# Designing a minibinder against a bacterial DUF1638 domain-containing protein

Target sequence: MTAGSLITDSGVAEKLLVIACGALAREIVWLQKLNGWDAIDLQCLNAELHNRPKKIPQKLREKIAQHRSHYERIFVAYGDCGSGGEIDRVLAEAGDSVERLPGAHCYAFYAGEARFTEIAEAELGTFYLTDFLVEHFDRLVIRGLKLDSHPELRHQFFGNYKLVVYLSQREDSGLLVRAKAAAEFLGLDFRHEQTGYGDLEKSLQKQILKML

Starting binder sequence: MKSREELKKEYKKILEILGINGVSDENLKRMVYLIVDKGMNFFDAAKKVLPPEQQAPFNLILPN

Co-folded model of the target and the binder:
């Protein structure tokens, strides 16, 4: 028997399986704690897939197949993620009770599609930060783009940018200070929009409600 | 003032520094066009032009 074999009253719901990119794991765990969502089981795909994106659809297929019989609903915390629609084909194979985050990209679901479109159209030369990217700026941006070993590349990567927009999830003055410092490092203007968790939270809430 | 061919070679080298190898000549030409003629930033041009398997180094820093 699984962990759910000790259901003692009619209020205990089946569990929702969430399959997520590791970059969202901390946010999903935090949202689960904040909202009291006891009915979520989280499975993260290996960080190695970050370097092999064409394998993401197949790894999702495998993970879904592995767990399909144990979960009525499965939520895939991925957008299209550069799969060219292949993730959607995988979900269609699995049925209507397997859904994913709306949209093509990670940042739109924090701000909401309409608001993100407004921000993006106001300045096309915008580089976006989230709480995650601020926390990992040195590792993912500076070292990940080799700006530590090839500092001359900063202009090549960011010369056509004008603005950093920090889309913040948490109220955290320390992160705001760090986001401003990141913009200064990149040589760009700075704007801050507090978004909260947007469609990530809404989608998870909707999935939980569908289980009740 | 750099020629289109010089820029293509430069972008190839930059992508190789990032560990992105085997980018086609056609896709490099498309990147030059998008960046130089349309004013697109490097990452948006790469994302628009390159197949998904050649975008991995910036999947966590860019919207998909």
């Amino acid at each position: 028997m699984t962990a759910g074999s000790l259901i003692t009253d009619s209020g205990v719901a089946e569990k929702l399986l969430v399959i997520a990119c590791g970059a969202l794991a901390r946010e999903i765990v935090w949202l689960q704690k904040l909202n009291g969502w006891d009915a979520i089981d989280l499975q993260c795909l290996n960080a190695e897939l970050h370097n092999r994106p064409k394998k993401i659809p197949q790894k999702l297929r495998e993970k879904i197949a592995q767990h399909r019989s144990h979960y009525e609903r499965i939520f895939v915390a991925y957008g299209d993620c550069g799969s060219g629609g292949e993730i959607d084909r995988v979900l269609a194979e699995a049925g209507d009770s397997v859904e994913r985050l709306p949209g093509a990209h990670c940042y739109a679901f924090y701000a909401g599609e309409a608001r993100f479109t407004e921000i993006a159209e106001a300045e096309l030369g915008t580089f976006y930060l989230t709480d995650f990217l601020v926390e990992h700026f040195d590792r993912l941006v500076i070292r990940g783009l080799k700006l530590d070993s090839h500092p001359e590349l900063r202009h090549q990567f960011f010369g056509n940018y004008k603005l950093v927009v920090y889309l913040s999830q948490r109220e955290d003055s320390g992160l705001l200070v760090r986001a401003k410092a990141a913009a200064e490092f990149l040589g760009l203007d700075f704007r801050h929009e507090q978004t909260g968790y947007g469609d990530l939270e809404k989608s998870l809430q909707k999935q939980i409600l569908k289980m009740l | 003032m750099k020629s289109r061919e010089e820029l293509k070679k430069e972008y190839k080298k930059i992508l190789e520094i990032l560990g992105i190898n085997g980018v086609s000549d056609e896709n490099l030409k498309r990147m030059v066009y998008l960046i130089v003629d349309k004013g697109m930033n490097f990452f948006d041009a790469a994302k628009k032009v390159l197949p998904p398997e050649q975008q991995a180094p910036f999947n966590l820093i860019l919207p998909n």

Binding was never measured; every structure and outcome described here is a computational prediction.

## 1. I17W

The I17W edit was predicted to leave the binder less able to bind the target. In the binder's first helix, I17 had rested against target K146, H150 and L153. Tryptophan kept H150 and L153 but lost K146, suggesting that its broad ring fitted this patch less well. The starting sequence remained the working design, the basis for the next edit.

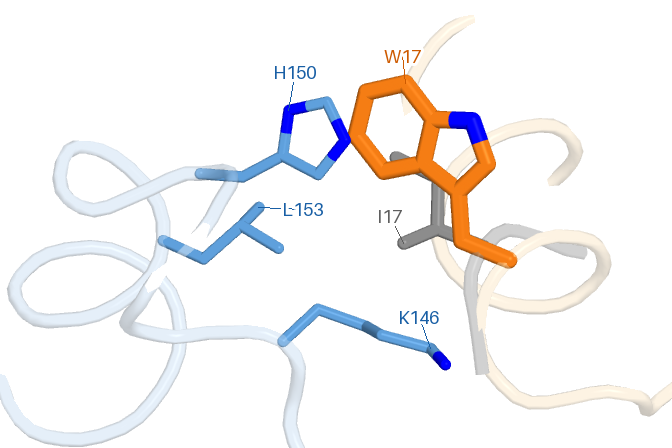
Binder edit I17W, with the old side chain in gray, the new one in orange, and target K146, H150 and L153 in blue. Only one of the repeated predictions is pictured each time, with dashes for its possible hydrogen bonds; the discussion ignores those that don't recur across predictions.

## 2. F43Y

The F43Y candidate's modelled grip on the target was far looser than before. F43, in the binder's third helix, had nestled among target L145, F157, F158 and Y161. With tyrosine, the binder could not be placed reliably. Burying a hydroxyl without a hydrogen-bond partner is costly, which may explain the result in this largely nonpolar site. F43 stayed.

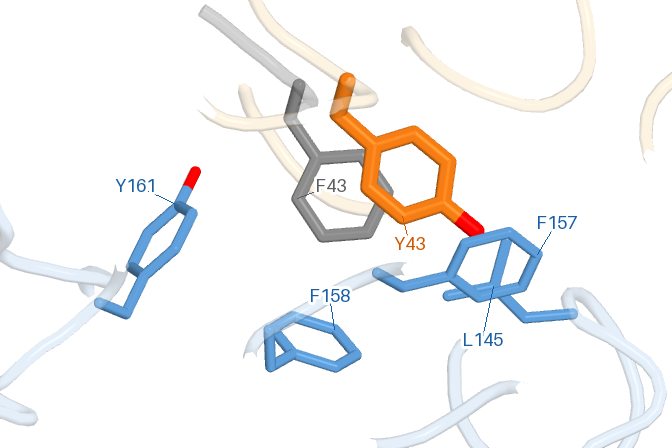
Binder edit F43Y beside target L145, F157, F158 and Y161.

## 3. E10G

With E10G, the complex was predicted to be about as tight as with the working design. Glycine removed a hydrogen bond from the binder's first helix to target Q156 and made no lasting contact itself. That bond probably contributed little, as is common where water competes for polar groups. The edit was not kept.

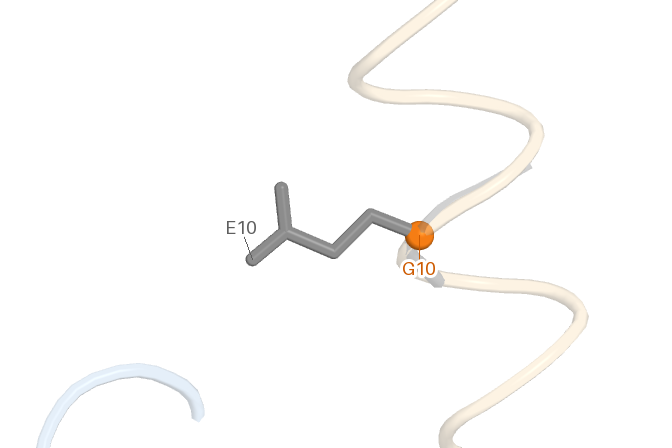
Binder edit E10G, with the old binder laid onto the new pose and no target residue close enough to draw.

## 4. N59H

N59H amounted to a downgrade in predicted binding. The binder's loop asparagine had only grazed target H50 and P53, whereas histidine leaned on target N51. Contacts at the binder's tail rearranged, and its E10 lost the bond to target Q156. The ring may have displaced the loop, though no single contact explained the loss. The candidate was dropped.

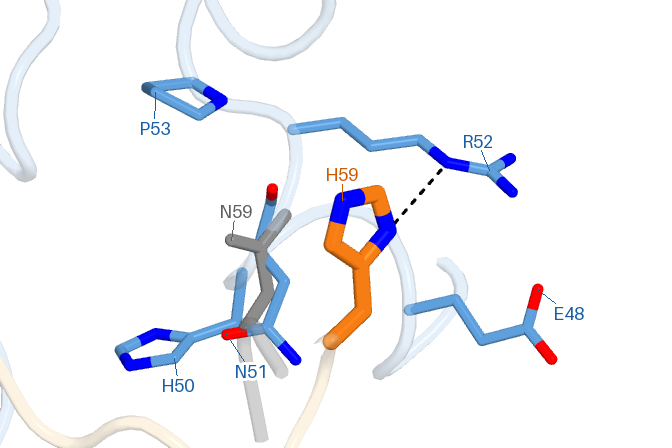
Binder edit N59H near target H50, N51, R52 and P53.

## 5. A56T

The binder was altered by A56T, and its computed grip loosened. Both alanine and threonine lay against target N51 from this loop position, while polar contacts were gained and lost elsewhere. Threonine's branched side chain may have been awkward here, but the contacts left the cause unclear. The working design retained A56.

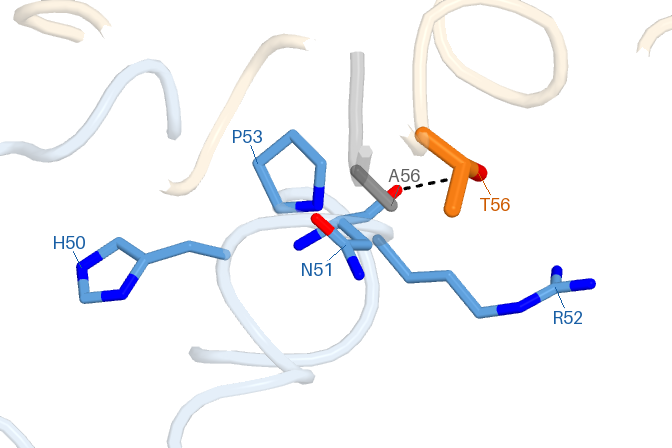
Binder edit A56T near target H50, N51, R52 and P53.

## 6. P52A

P52A was expected to leave the binder about as able to bind as before. Proline in this binder loop had brushed target P53 and G82; alanine skimmed only P53. Binder N59 gained packing and a hydrogen bond with target H50, without evident benefit. Position 52 appeared peripheral, and the edit was set aside.

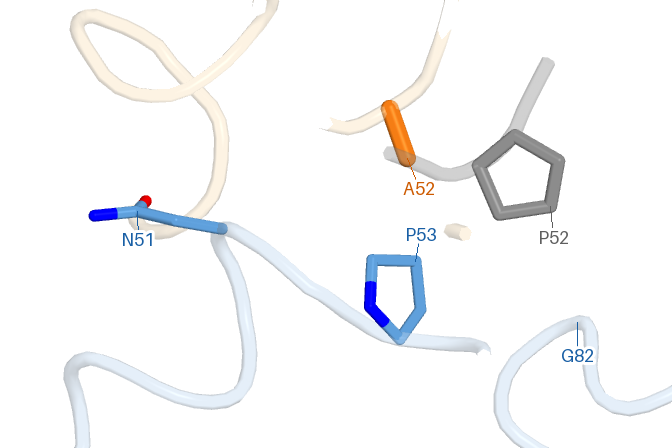
Binder edit P52A near target N51, P53 and G82.

## 7. F42S

The F42S candidate's predicted hold on the target was much looser than before. F42, in the binder's third helix, had lain against target F157, and with serine no dependable binding arrangement emerged. A small polar side chain presumably could not replace the ring's nonpolar surface, which may also have supported the binder's own fold. F42 was retained.

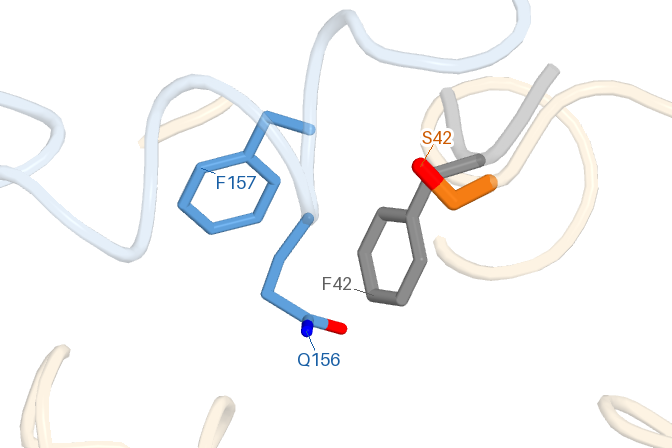
Binder edit F42S beside target Q156 and F157.

## 8. F43W

The complex bearing F43W was computed to be far looser than with the working design. Phenylalanine's contacts with target L145, F157, F158 and Y161 gave way to an uncertain placement of the binder. Taken with F43Y, this suggested a snug site with little tolerance for added bulk or polarity, even in an aromatic residue. The edit was rejected.

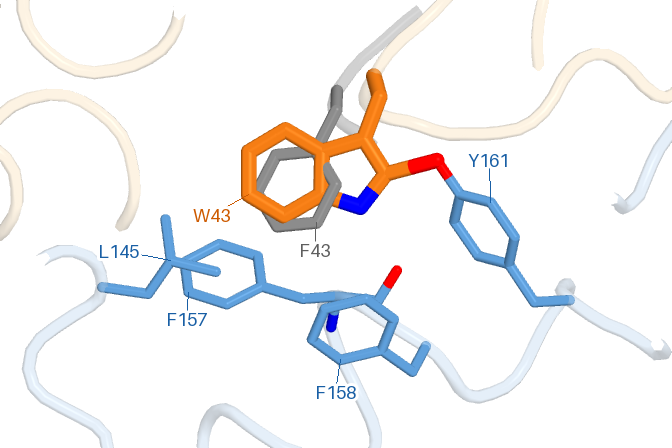
Binder edit F43W beside target L145, F157, F158 and Y161.

## 9. I14A

I14A counted as an upgrade to predicted binding. In the binder's first helix, isoleucine had touched target L153, Q156 and F157; alanine reached only F157. Meanwhile, binder E10 switched to bonding target Q156 through its backbone, the backbone of binder I35 bonded to target N160, and binder P63 traded target H105 for F116. The smaller side chain may have relieved crowding and let the binder settle more comfortably. This candidate became the working design.

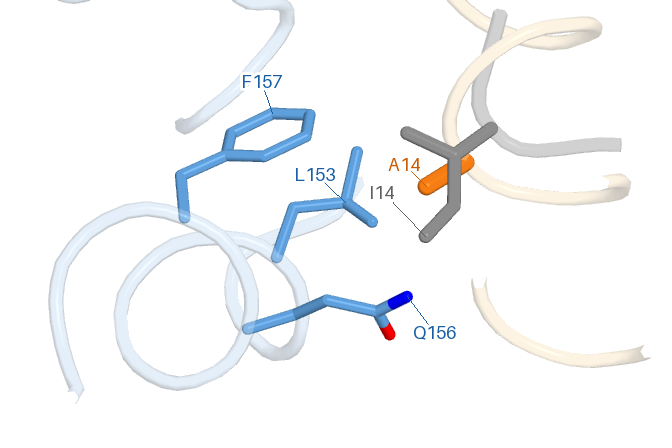
Binder edit I14A beside target L153, Q156 and F157.

## 10. L18W

The binder received L18W, which greatly loosened its modelled grip. Leucine in the first helix had met target L145 and F157. Tryptophan kept both, reached target K146 and L153, and hydrogen-bonded to the L145 backbone. However, binder A14 lost target F157, and the binder's E10 backbone lost target Q156. The large ring plausibly levered the helix away despite its own added contacts. L18 stayed.

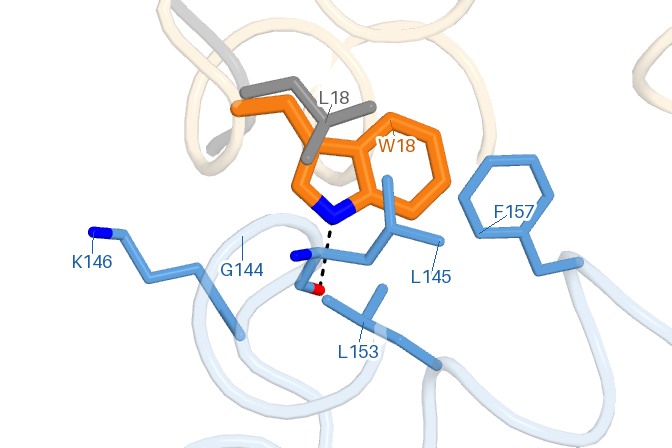
Binder edit L18W beside target L145, K146, L153 and F157.

## 11. N41Q

N41Q was predicted to leave the binder's ability to bind essentially unchanged. In the loop before its third helix, asparagine had both touched and hydrogen-bonded to target Y161. The longer glutamine contacted target N160 and Y161 and bonded to their backbones, while binder P63 lost target F116 and Y128. Gains and losses may have cancelled, and the edit was not adopted.

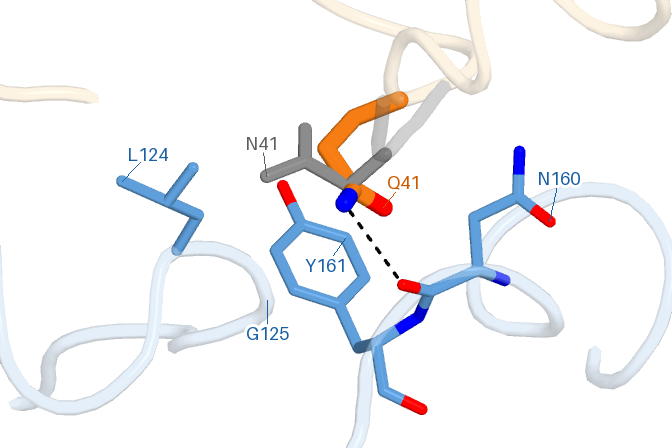
Binder edit N41Q near target L124, G125, N160 and Y161.

## 12. I61Y

The I61Y candidate's computed grip was scarcely tighter or looser than before. I61, in the binder's tail loop, had sat among target F127, L133, L140 and L145. Tyrosine exchanged L133 for V141 and hydrogen-bonded to the L140 backbone, while binder N41 lost its bond to target Y161. This hydrophobic site seemed to accept the ring, perhaps because the hydroxyl found a partner. The working design kept I61.

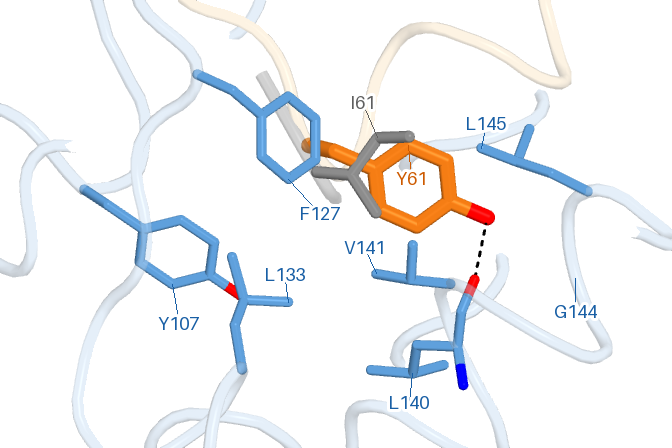
Binder edit I61Y among target F127, L133, L140, V141 and L145.

## 13. E10H

With E10H, the modelled complex was about as tight as with the working design. Both residues bonded to target Q156 through the binder's backbone, an interaction that needs no particular side chain. As with E10G, the glutamate appeared dispensable. The edit was not carried forward.

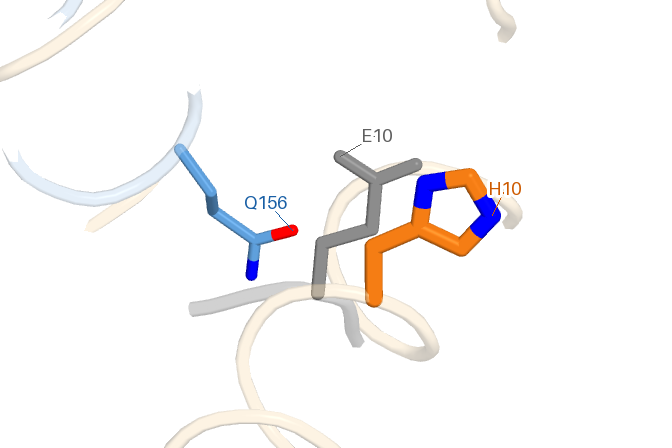
Binder edit E10H beside target Q156.

## 14. M40H

M40H was a neutral edit for predicted binding. Methionine and histidine each offered a backbone hydrogen bond from this binder loop to target N160, so the main chain probably mattered more than the side chain. Binder F42 also reached target Q156, to no clear effect. The working design was unchanged.

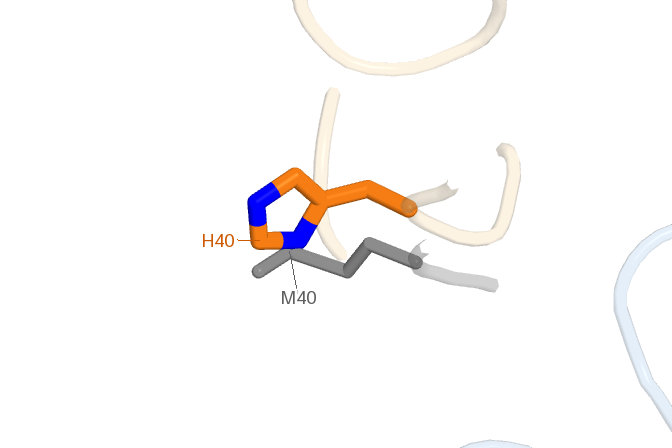
Binder edit M40H, with no target residue close enough to draw.

## 15. N41P

The binder was altered by N41P, and its predicted grip tightened. Proline stayed against target Y161 but gave up asparagine's hydrogen bond to it, so the contacts alone did not explain the gain. Proline restricts the backbone and often suits the entrance to a helix. It may have steadied binder F42 and F43 in a way that flexible glutamine could not. N41P joined I14A in the working design.

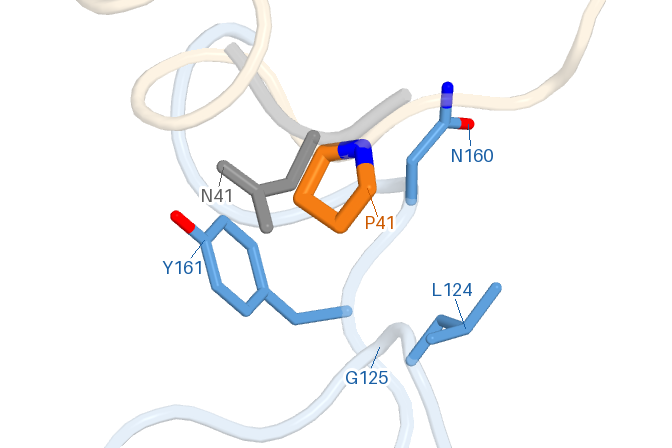
Binder edit N41P near target L124, G125, N160 and Y161.

## 16. F42Y

F42Y was expected to leave the binder roughly as able to bind as before. Tyrosine preserved the contact with target F157 and added Q156. Among other shifts, the binder's backbone gained a bond from F43 to target Y161 and lost one from G39 to target N160. Compared with F42S, this suggested that position 42 needed its ring but tolerated a hydroxyl. The edit was not kept.

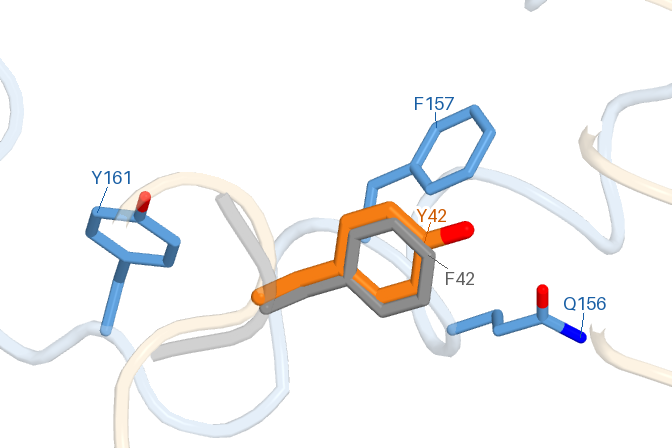
Binder edit F42Y beside target Q156, F157 and Y161.

## 17. A56S

The A56S candidate's modelled hold on the target was much the same as before. Serine maintained alanine's contact with target N51 and added a hydrogen bond to its backbone, perhaps just repaying the cost of shedding water. Threonine's poorer showing therefore seemed due to bulk or branching rather than its hydroxyl. The binder kept A56.

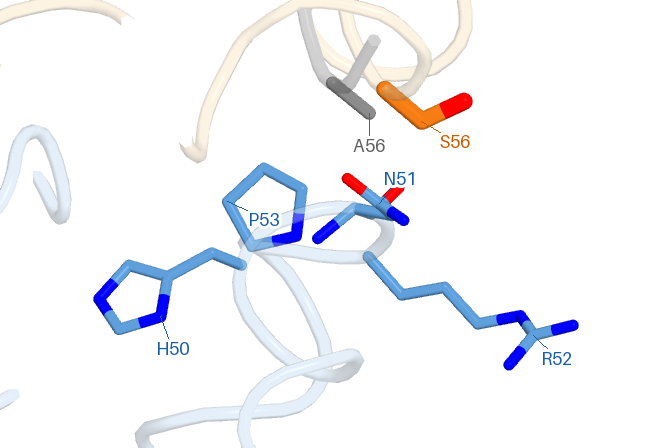
Binder edit A56S near target H50, N51, R52 and P53.

## What this target wants from a binder

The best design carried I14A and N41P and was predicted to bind far better than the start.

Final sequence: MKSREELKKEYKKALEILGINGVSDENLKRMVYLIVDKGMPFFDAAKKVLPPEQQAPFNLILPN

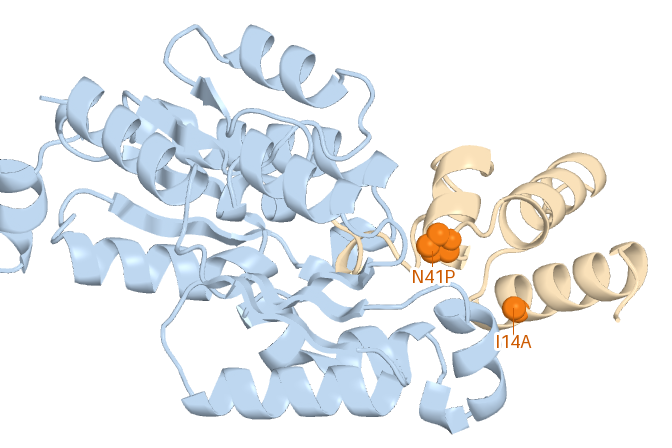
The final complex, with the target in pale blue, the binder in pale orange, and the side chains changed by I14A and N41P as orange spheres.

The predictions favored a closely fitted hydrophobic face against target L145, F157, F158 and Y161. On the binder, that meant phenylalanine at 43, phenylalanine or tyrosine at 42, and proline just before them at 41. In the first helix, they preferred small alanine at 14 and medium aliphatic side chains at 17 and 18.

In the binder's tail, isoleucine or tyrosine at 61 suited the patch around target F127, L140 and L145, alongside packing by binder L60 and P63, which were never varied. Near target H50 and N51, alanine or serine suited binder position 56, and asparagine suited 59. Binder positions 35, 39 and 40 held target N160 through their backbones, and the side chains tried at 10, 40 and 52 made little difference.

The predictions argued against tryptophan at binder positions 17, 18 and 43, tyrosine at 43, serine at 42, threonine at 56 and histidine at 59. Overall, they appeared to favor a good fit over extra bulk or extra hydrogen bonds.